Client: The target is a bacterial protein, Excinuclease ABC, C subunit-like: MSRSYDVYILASRYRGTLYVGVTNDLPRRIAEHKAGAADGFTKKYNIKILVHVEEYSSILEARTREHVLKRWRRDWKIALIEKLNPDWRDLSNDL

The starting nanobody, numbered sequentially like the target, is: QVQLVESGGGLVQPGGSLRLSCAASGFRFAIYIMNWVRQPPGKGLEWVSDIYPVDGRTTYADSVEGRFTIIRDNDKKMVYLQMTSLKTEDTAVYYCARGDPYGDGRPERVLFSYEGQGTQVTVSS

Consultant: All structures and outcomes here are computed rather than measured, so real binding may differ.

Client: What does the first trial, F27R+R28L+R57D, do?

Consultant: It gives a poorer predicted binder. In the parent, meaning the best design so far, binder Arg28 forms salt bridges with target Asp6 and Glu55, and binder Arg57 hydrogen-bonds to the backbone of target Lys83. Leucine cannot pair with those acids, a plausible cost, but the variant has no reliable pose to inspect.

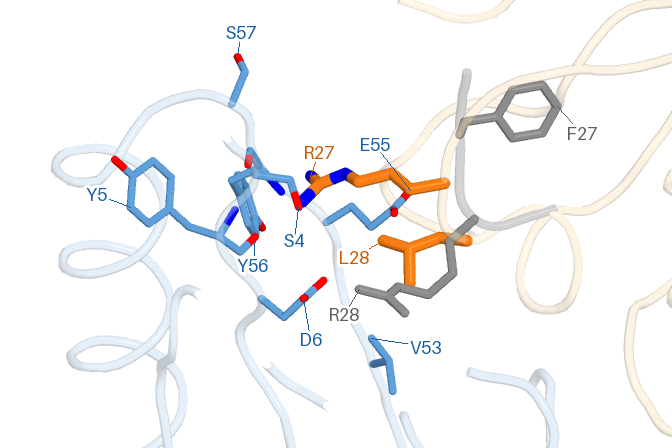
R28L and F27R overlaid on the parent's pose near target Asp6 and Glu55, with old side chains gray, new ones orange and target residues blue. The close-ups each come from a single predicted structure, whose polar contacts are dashed; the text follows the consensus of the predictions, so the two can differ.

Client: And Y52F+V54I+D104E?

Consultant: It is about level by the score, so the parent stays. Binder Phe52 rests against target Leu84 as tyrosine does, suggesting the hydroxyl is dispensable. Binder Ile54 keeps valine's packing with target Leu84, Asn85 and Leu91, and makes a backbone hydrogen bond to Arg89.

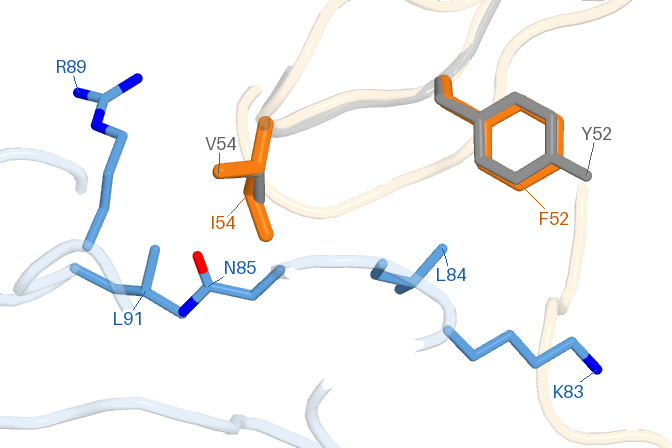
V54I and Y52F beside target Leu84, Asn85, Arg89 and Leu91.

Client: What about R28N+R57I+Y102R?

Consultant: This is expected to hurt. The binder gives up Arg28's charge, Arg57's hydrogen-bonding group and the Tyr102 ring that lies against target Glu54. Arginine might seem suited to that glutamate, but no dependable placement supports the pairing.

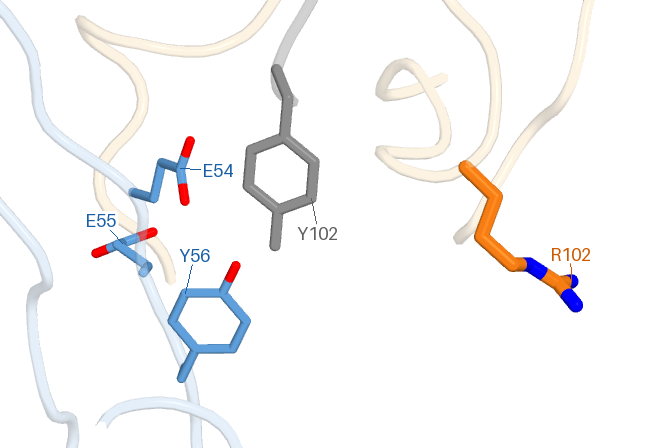
Y102R overlaid on the parent's pose near target Glu54, Glu55 and Tyr56.

Client: How does D55T+Y102T+F112S fare?

Consultant: It is a better predicted binder and becomes the parent. Binder Thr55 and Thr102 touch target Pro86 and Glu54 respectively, like their predecessors, while binder position 112 has no stable contact either way. Binder Arg57 loses its hydrogen bond. Threonine appears sufficient at both sites, but the contacts do not explain the gain.

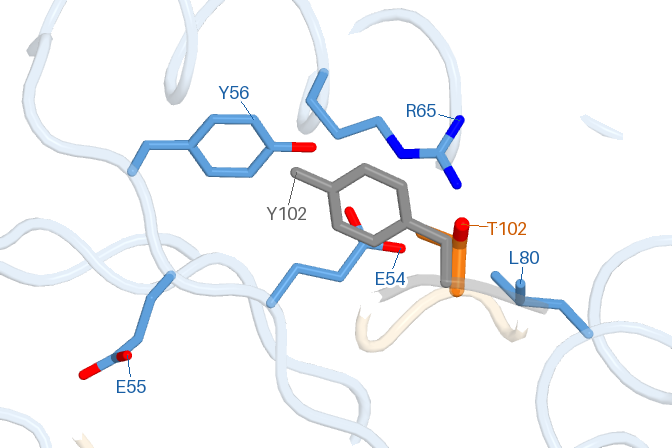
Y102T beside target Glu54, Arg65 and Leu80.

Client: From that parent, what does R28H+Y32A+I33R do?

Consultant: It is far inferior by the score, with no clear pose. Histidine is mostly uncharged, alanine removes binder Tyr32's hydrogen bond to target Glu55, and arginine puts charge where binder Ile33 meets the hydrophobic target Leu84. Any of these could contribute.

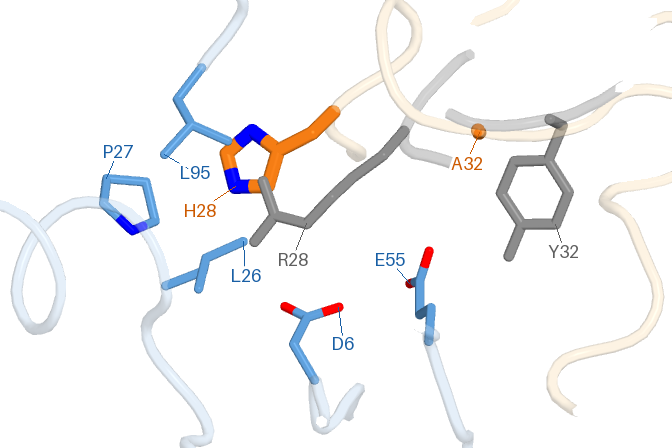
R28H and Y32A near target Asp6, Leu26 and Glu55.

Client: And R28P+Y32G+Y52W?

Consultant: That is a much poorer predicted binder. Proline and glycine strip away two side chains that hold target Glu55 and may reshape their loop. Tryptophan could also crowd target Leu84, though the new arrangement is uncertain.

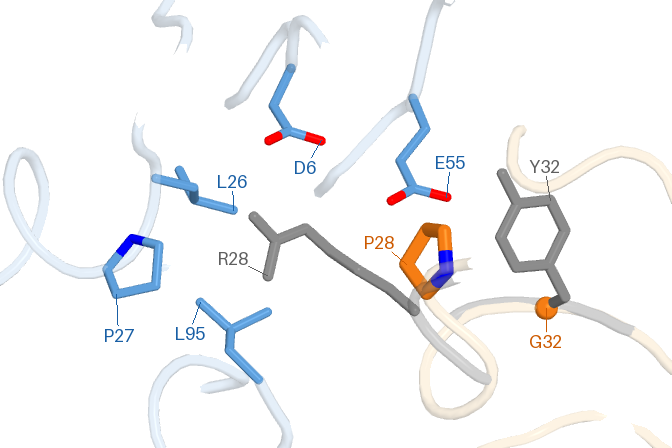
R28P and Y32G overlaid on the parent's pose near target Asp6 and Glu55.

Client: What comes of Y32N+V54S+P101Y?

Consultant: It is expected to hurt badly, and its placement is unresolved. Binder Asn32 may be too short to reach target Glu55, and serine offers less packing surface than valine against target Asn85. Binder Pro101 lightly brushes the target strand from His52 to Glu55, where tyrosine may not fit.

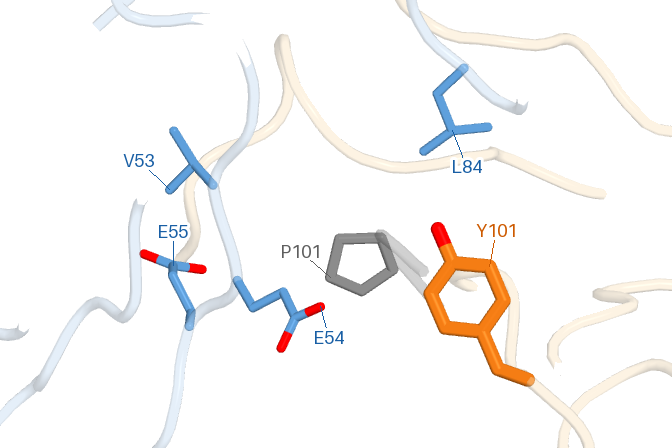
P101Y overlaid on the parent's pose near target Val53, Glu54 and Glu55.

Client: How about R28S+V54W+G103L?

Consultant: By the score it is far inferior, with no trustworthy pose. Serine cannot make binder Arg28's salt bridges. The other mutations add bulk where binder Val54 meets target Asn85 and binder Gly103 skims target Lys83 and Leu84, so crowding is also possible.

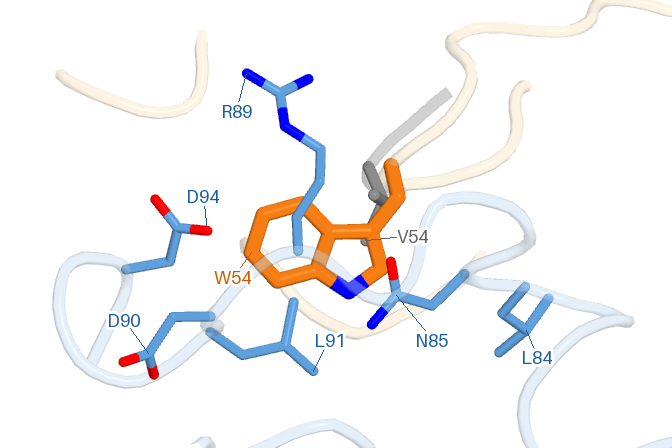
V54W overlaid on the parent's pose near target Leu84, Asn85 and Leu91.

Client: And the trial with V54L+R98Y+T102I?

Consultant: It yields a much poorer predicted binder that cannot be placed reliably. The binder loses Arg98's positive charge near target Glu55 and Thr102's hydroxyl beside target Glu54, which may suit this acidic strand less well. Leucine also changes the shape facing target Asn85.

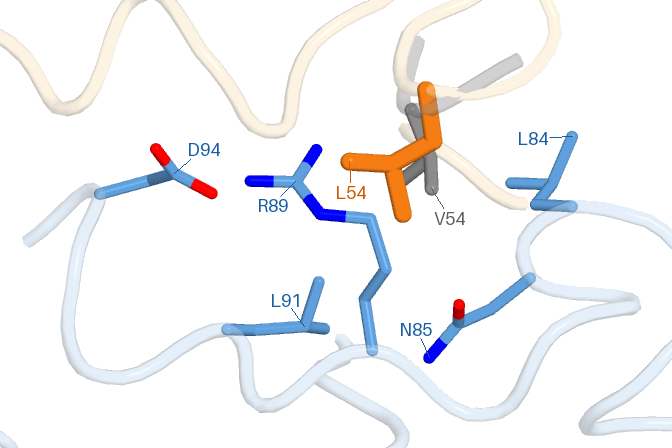
V54L beside target Leu84, Asn85 and Leu91.

Client: What does R28Y+R98I+P101I do?

Consultant: These mutations are expected to hurt greatly. Two binder arginines near target Glu55 disappear, along with a proline that may steady its loop. Lost charge pairing is a reasonable inference, although the new contacts are unknown.

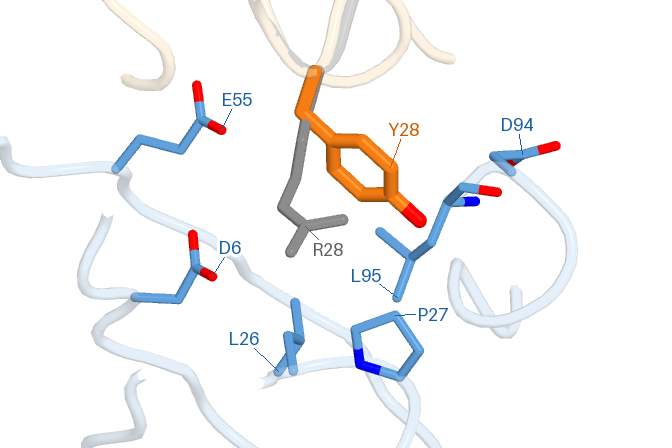
R28Y overlaid on the parent's pose near target Asp6, Leu26 and Glu55.

Client: And Y52L+T55D+V110P?

Consultant: It is far inferior by the score and has no settled pose. Leucine replaces the binder's ring against target Leu84, and the starting aspartate returns beside target Pro86. Binder Val110 makes no lasting contact, but proline there could distort the loop.

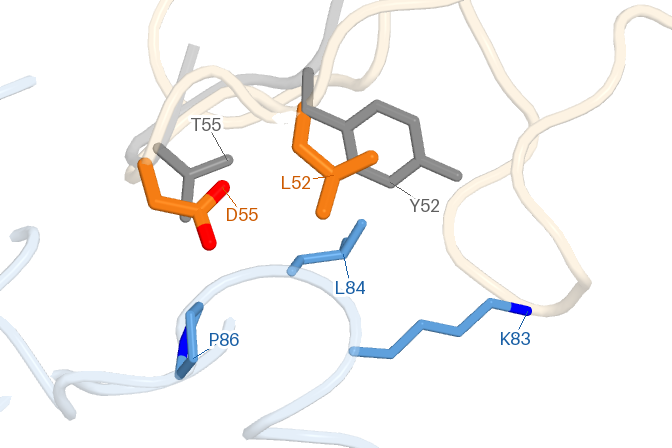
Y52L and T55D near target Lys83, Leu84 and Pro86.

Client: How does F27K+A30K+T102D compare?

Consultant: It is a poorer predicted binder. Binder Lys27 reaches target Leu95, binder Lys30 keeps alanine's contact with target Asp94, and binder Arg98 gains a salt bridge to target Glu55. However, binder Asp102 only grazes target Glu54, perhaps through charge repulsion, and binder Arg28 and Val54 lose packing. A new salt bridge need not improve the whole design.

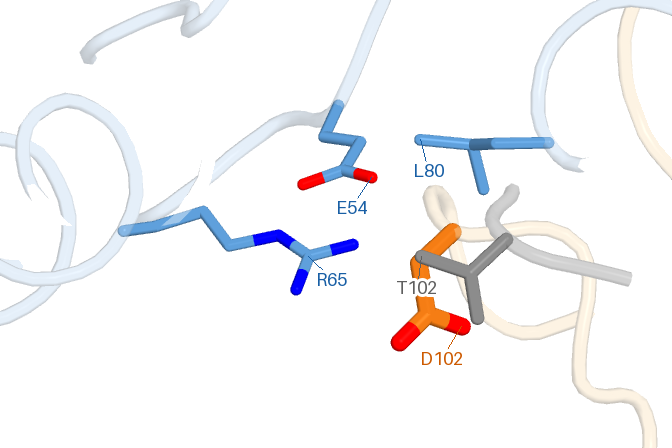
T102D near target Glu54, Arg65 and Leu80.

Client: What about F27H+I31Y+T55Y?

Consultant: That is expected to hurt severely. In the parent, binder Ile31 sits against target Val53 and binder Thr55 against target Pro86. Tyrosines may be too large for these sites, but the pose is too uncertain to confirm it.

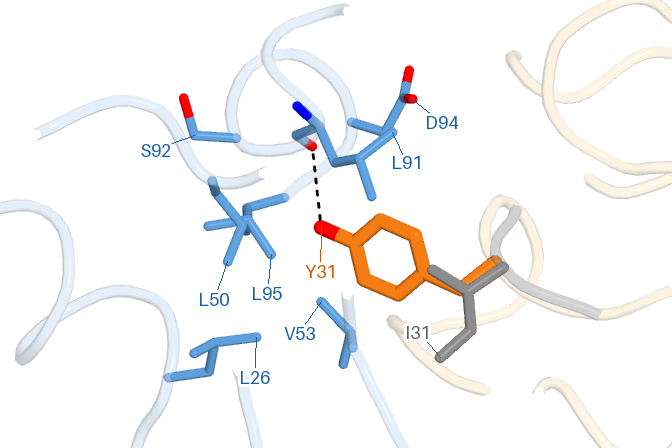
I31Y among target Val53, Leu91 and Leu95.

Client: And F27D+Y52F+T102I?

Consultant: The result is a much poorer predicted binder, with no credible placement. Y52F is tolerated in the earlier combination, so suspicion falls on the others. Aspartate brings negative charge where binder Phe27 brushes target Glu55, and isoleucine removes a polar group beside target Glu54.

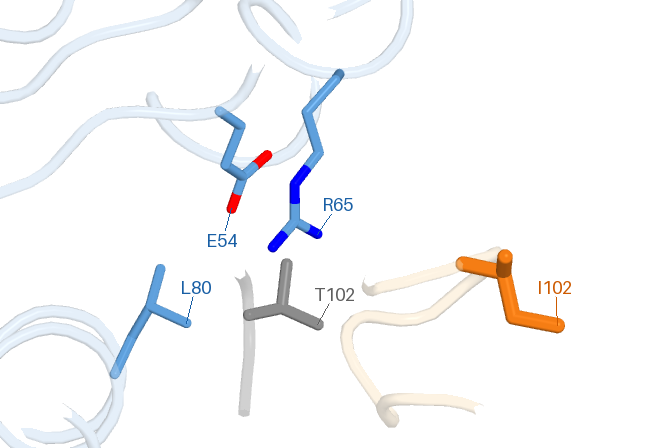
T102I overlaid on the parent's pose near target Glu54, Arg65 and Leu80.

Client: What happens with R28N+P53A+P101L?

Consultant: It comes out far inferior by the score, its contacts undetermined. Besides Arg28's charge, the binder loses the Pro53 ring against target Leu84 and the Pro101 ring beside the target strand. Replacing both prolines may also loosen the loops.

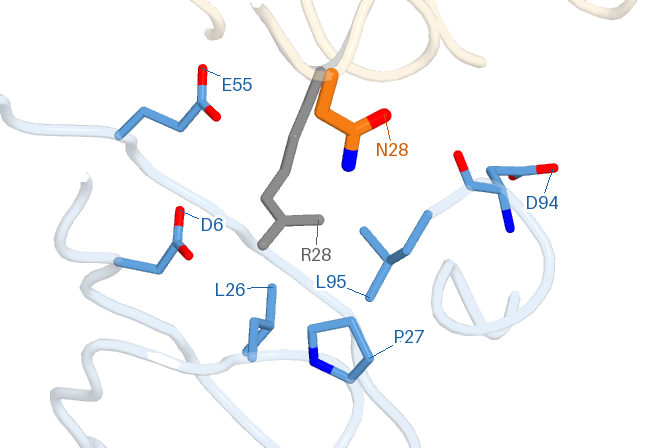
R28N overlaid on the parent's pose near target Asp6, Leu26 and Glu55.

Client: And R28Y+I31K+P101V?

Consultant: This is expected to hurt a great deal, and no firm pose emerges. Tyrosine removes the charge facing target Asp6, while lysine adds one by the hydrophobic target Val53. Where a charge sits probably matters, though binder Pro101 changes too.

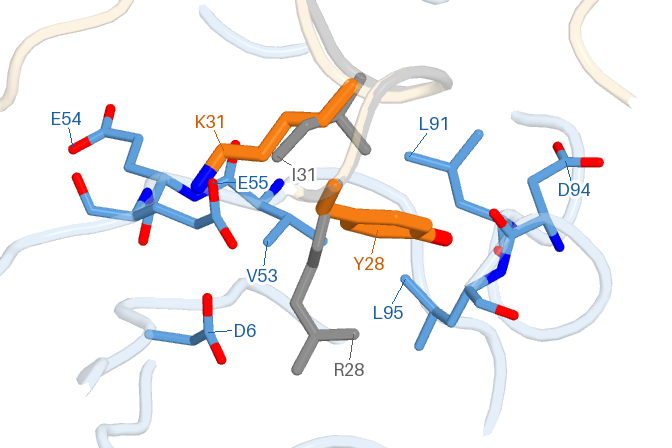
R28Y and I31K overlaid on the parent's pose near target Asp6, Val53 and Glu55.

Client: How does F27R+Y52V+P101R do?

Consultant: It is inferior by the score. Both arginines replace residues that lightly touch the target's acidic strand, yet no convincing pose results. Valine may also cover target Leu84 less well than binder Tyr52. Adding positive charge nearby is not enough in this combination.

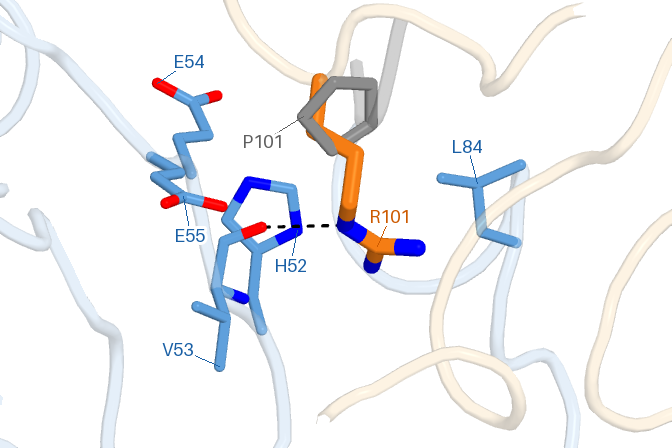
P101R near target His52, Glu54 and Glu55.

Client: What about R28K+Y32K+P53V?

Consultant: It is a comparable predicted binder, so the parent stays. Binder Lys28 keeps the salt bridge to target Asp6 and hydrogen-bonds to target Ser4, while binder Lys32 forms a salt bridge with target Glu55. The pose shifts: binder Val53 lacks proline's contact with target Leu84, and binder Val54 and Thr55 leave target Asn85 and Pro86 for Asp94 and Arg89. Lysines thus seem able to satisfy both acids.

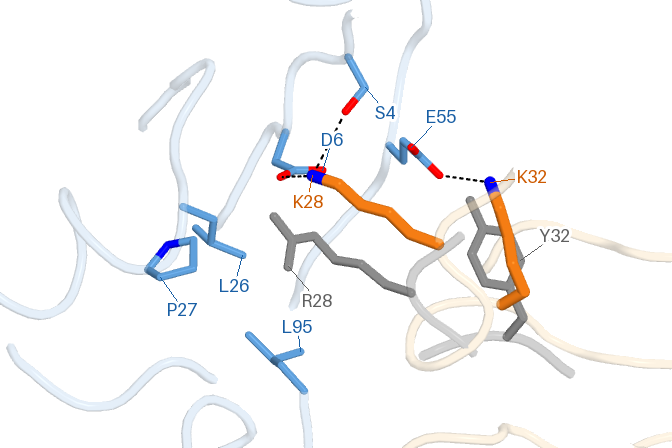
R28K and Y32K beside target Ser4, Asp6 and Glu55.

Client: And A30S+G105N+R106P?

Consultant: It is a far better predicted binder and becomes the parent. Where binder Ala30 simply rests on target Asp94, serine hydrogen-bonds to that residue's backbone. Binder positions 105 and 106 have no stable contact before or after, but may reshape their loop, since binder Pro101 now packs against target Tyr56. Binder Arg28 loses its salt bridge and packing with target Glu55. No single mutation can take the credit.

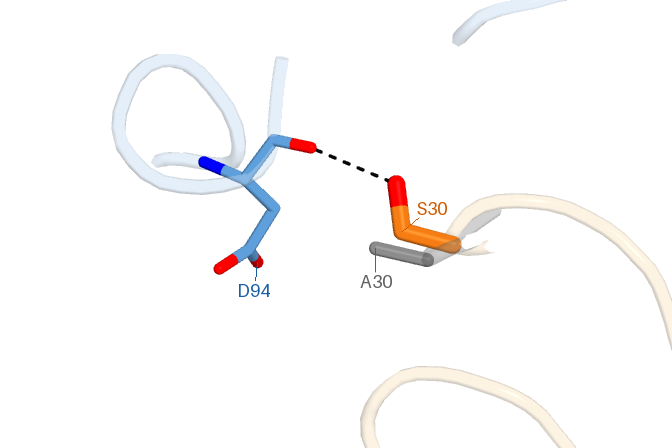
A30S beside target Asp94.

Client: Which design is best overall?

Consultant: The one carrying A30S+D55T+Y102T+G105N+R106P+F112S, which is far superior to the start by the score and has a confidently predicted interface: QVQLVESGGGLVQPGGSLRLSCAASGFRFSIYIMNWVRQPPGKGLEWVSDIYPVTGRTTYADSVEGRFTIIRDNDKKMVYLQMTSLKTEDTAVYYCARGDPTGDNPPERVLSSYEGQGTQVTVSS

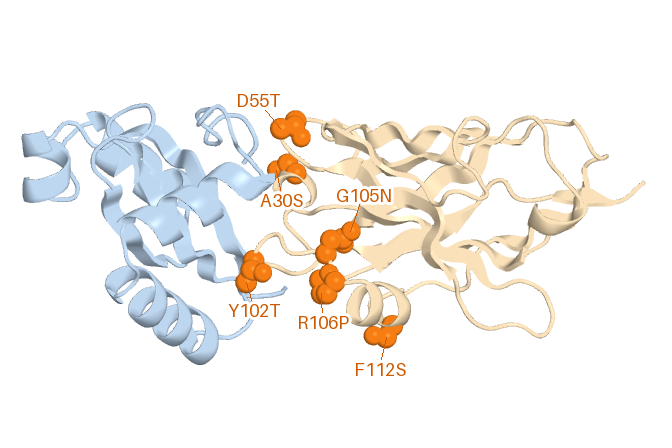
The final complex, with the target pale blue, the binder pale orange and side chains that differ from the start as orange spheres.

Client: What does this target want from a binder?

Consultant: The predictions favor a positive side chain at binder position 28 facing target Asp6, and a long hydrogen-bond donor at binder position 32 facing target Glu55. Arginine with tyrosine serves, as does a lysine pair. The best design also has a small polar Ser30 against the backbone of target Asp94, and pairs binder Asp104 with target Lys83.

For packing, they favor binder Ile31 on target Val53, and binder Ile33, Pro53 and tyrosine or phenylalanine at 52 around target Leu84. Valine or isoleucine suits binder position 54, against target Asn85 and Leu91, while compact threonines at 55 and 102 suit target Pro86 and Glu54.

They disfavor combinations that neutralize binder position 28, shorten 32, replace Phe27 or Pro101, put large rings at 31, 54 or 55, or place aspartate or isoleucine at 102. Every trial changes several residues, so each preference remains an inference.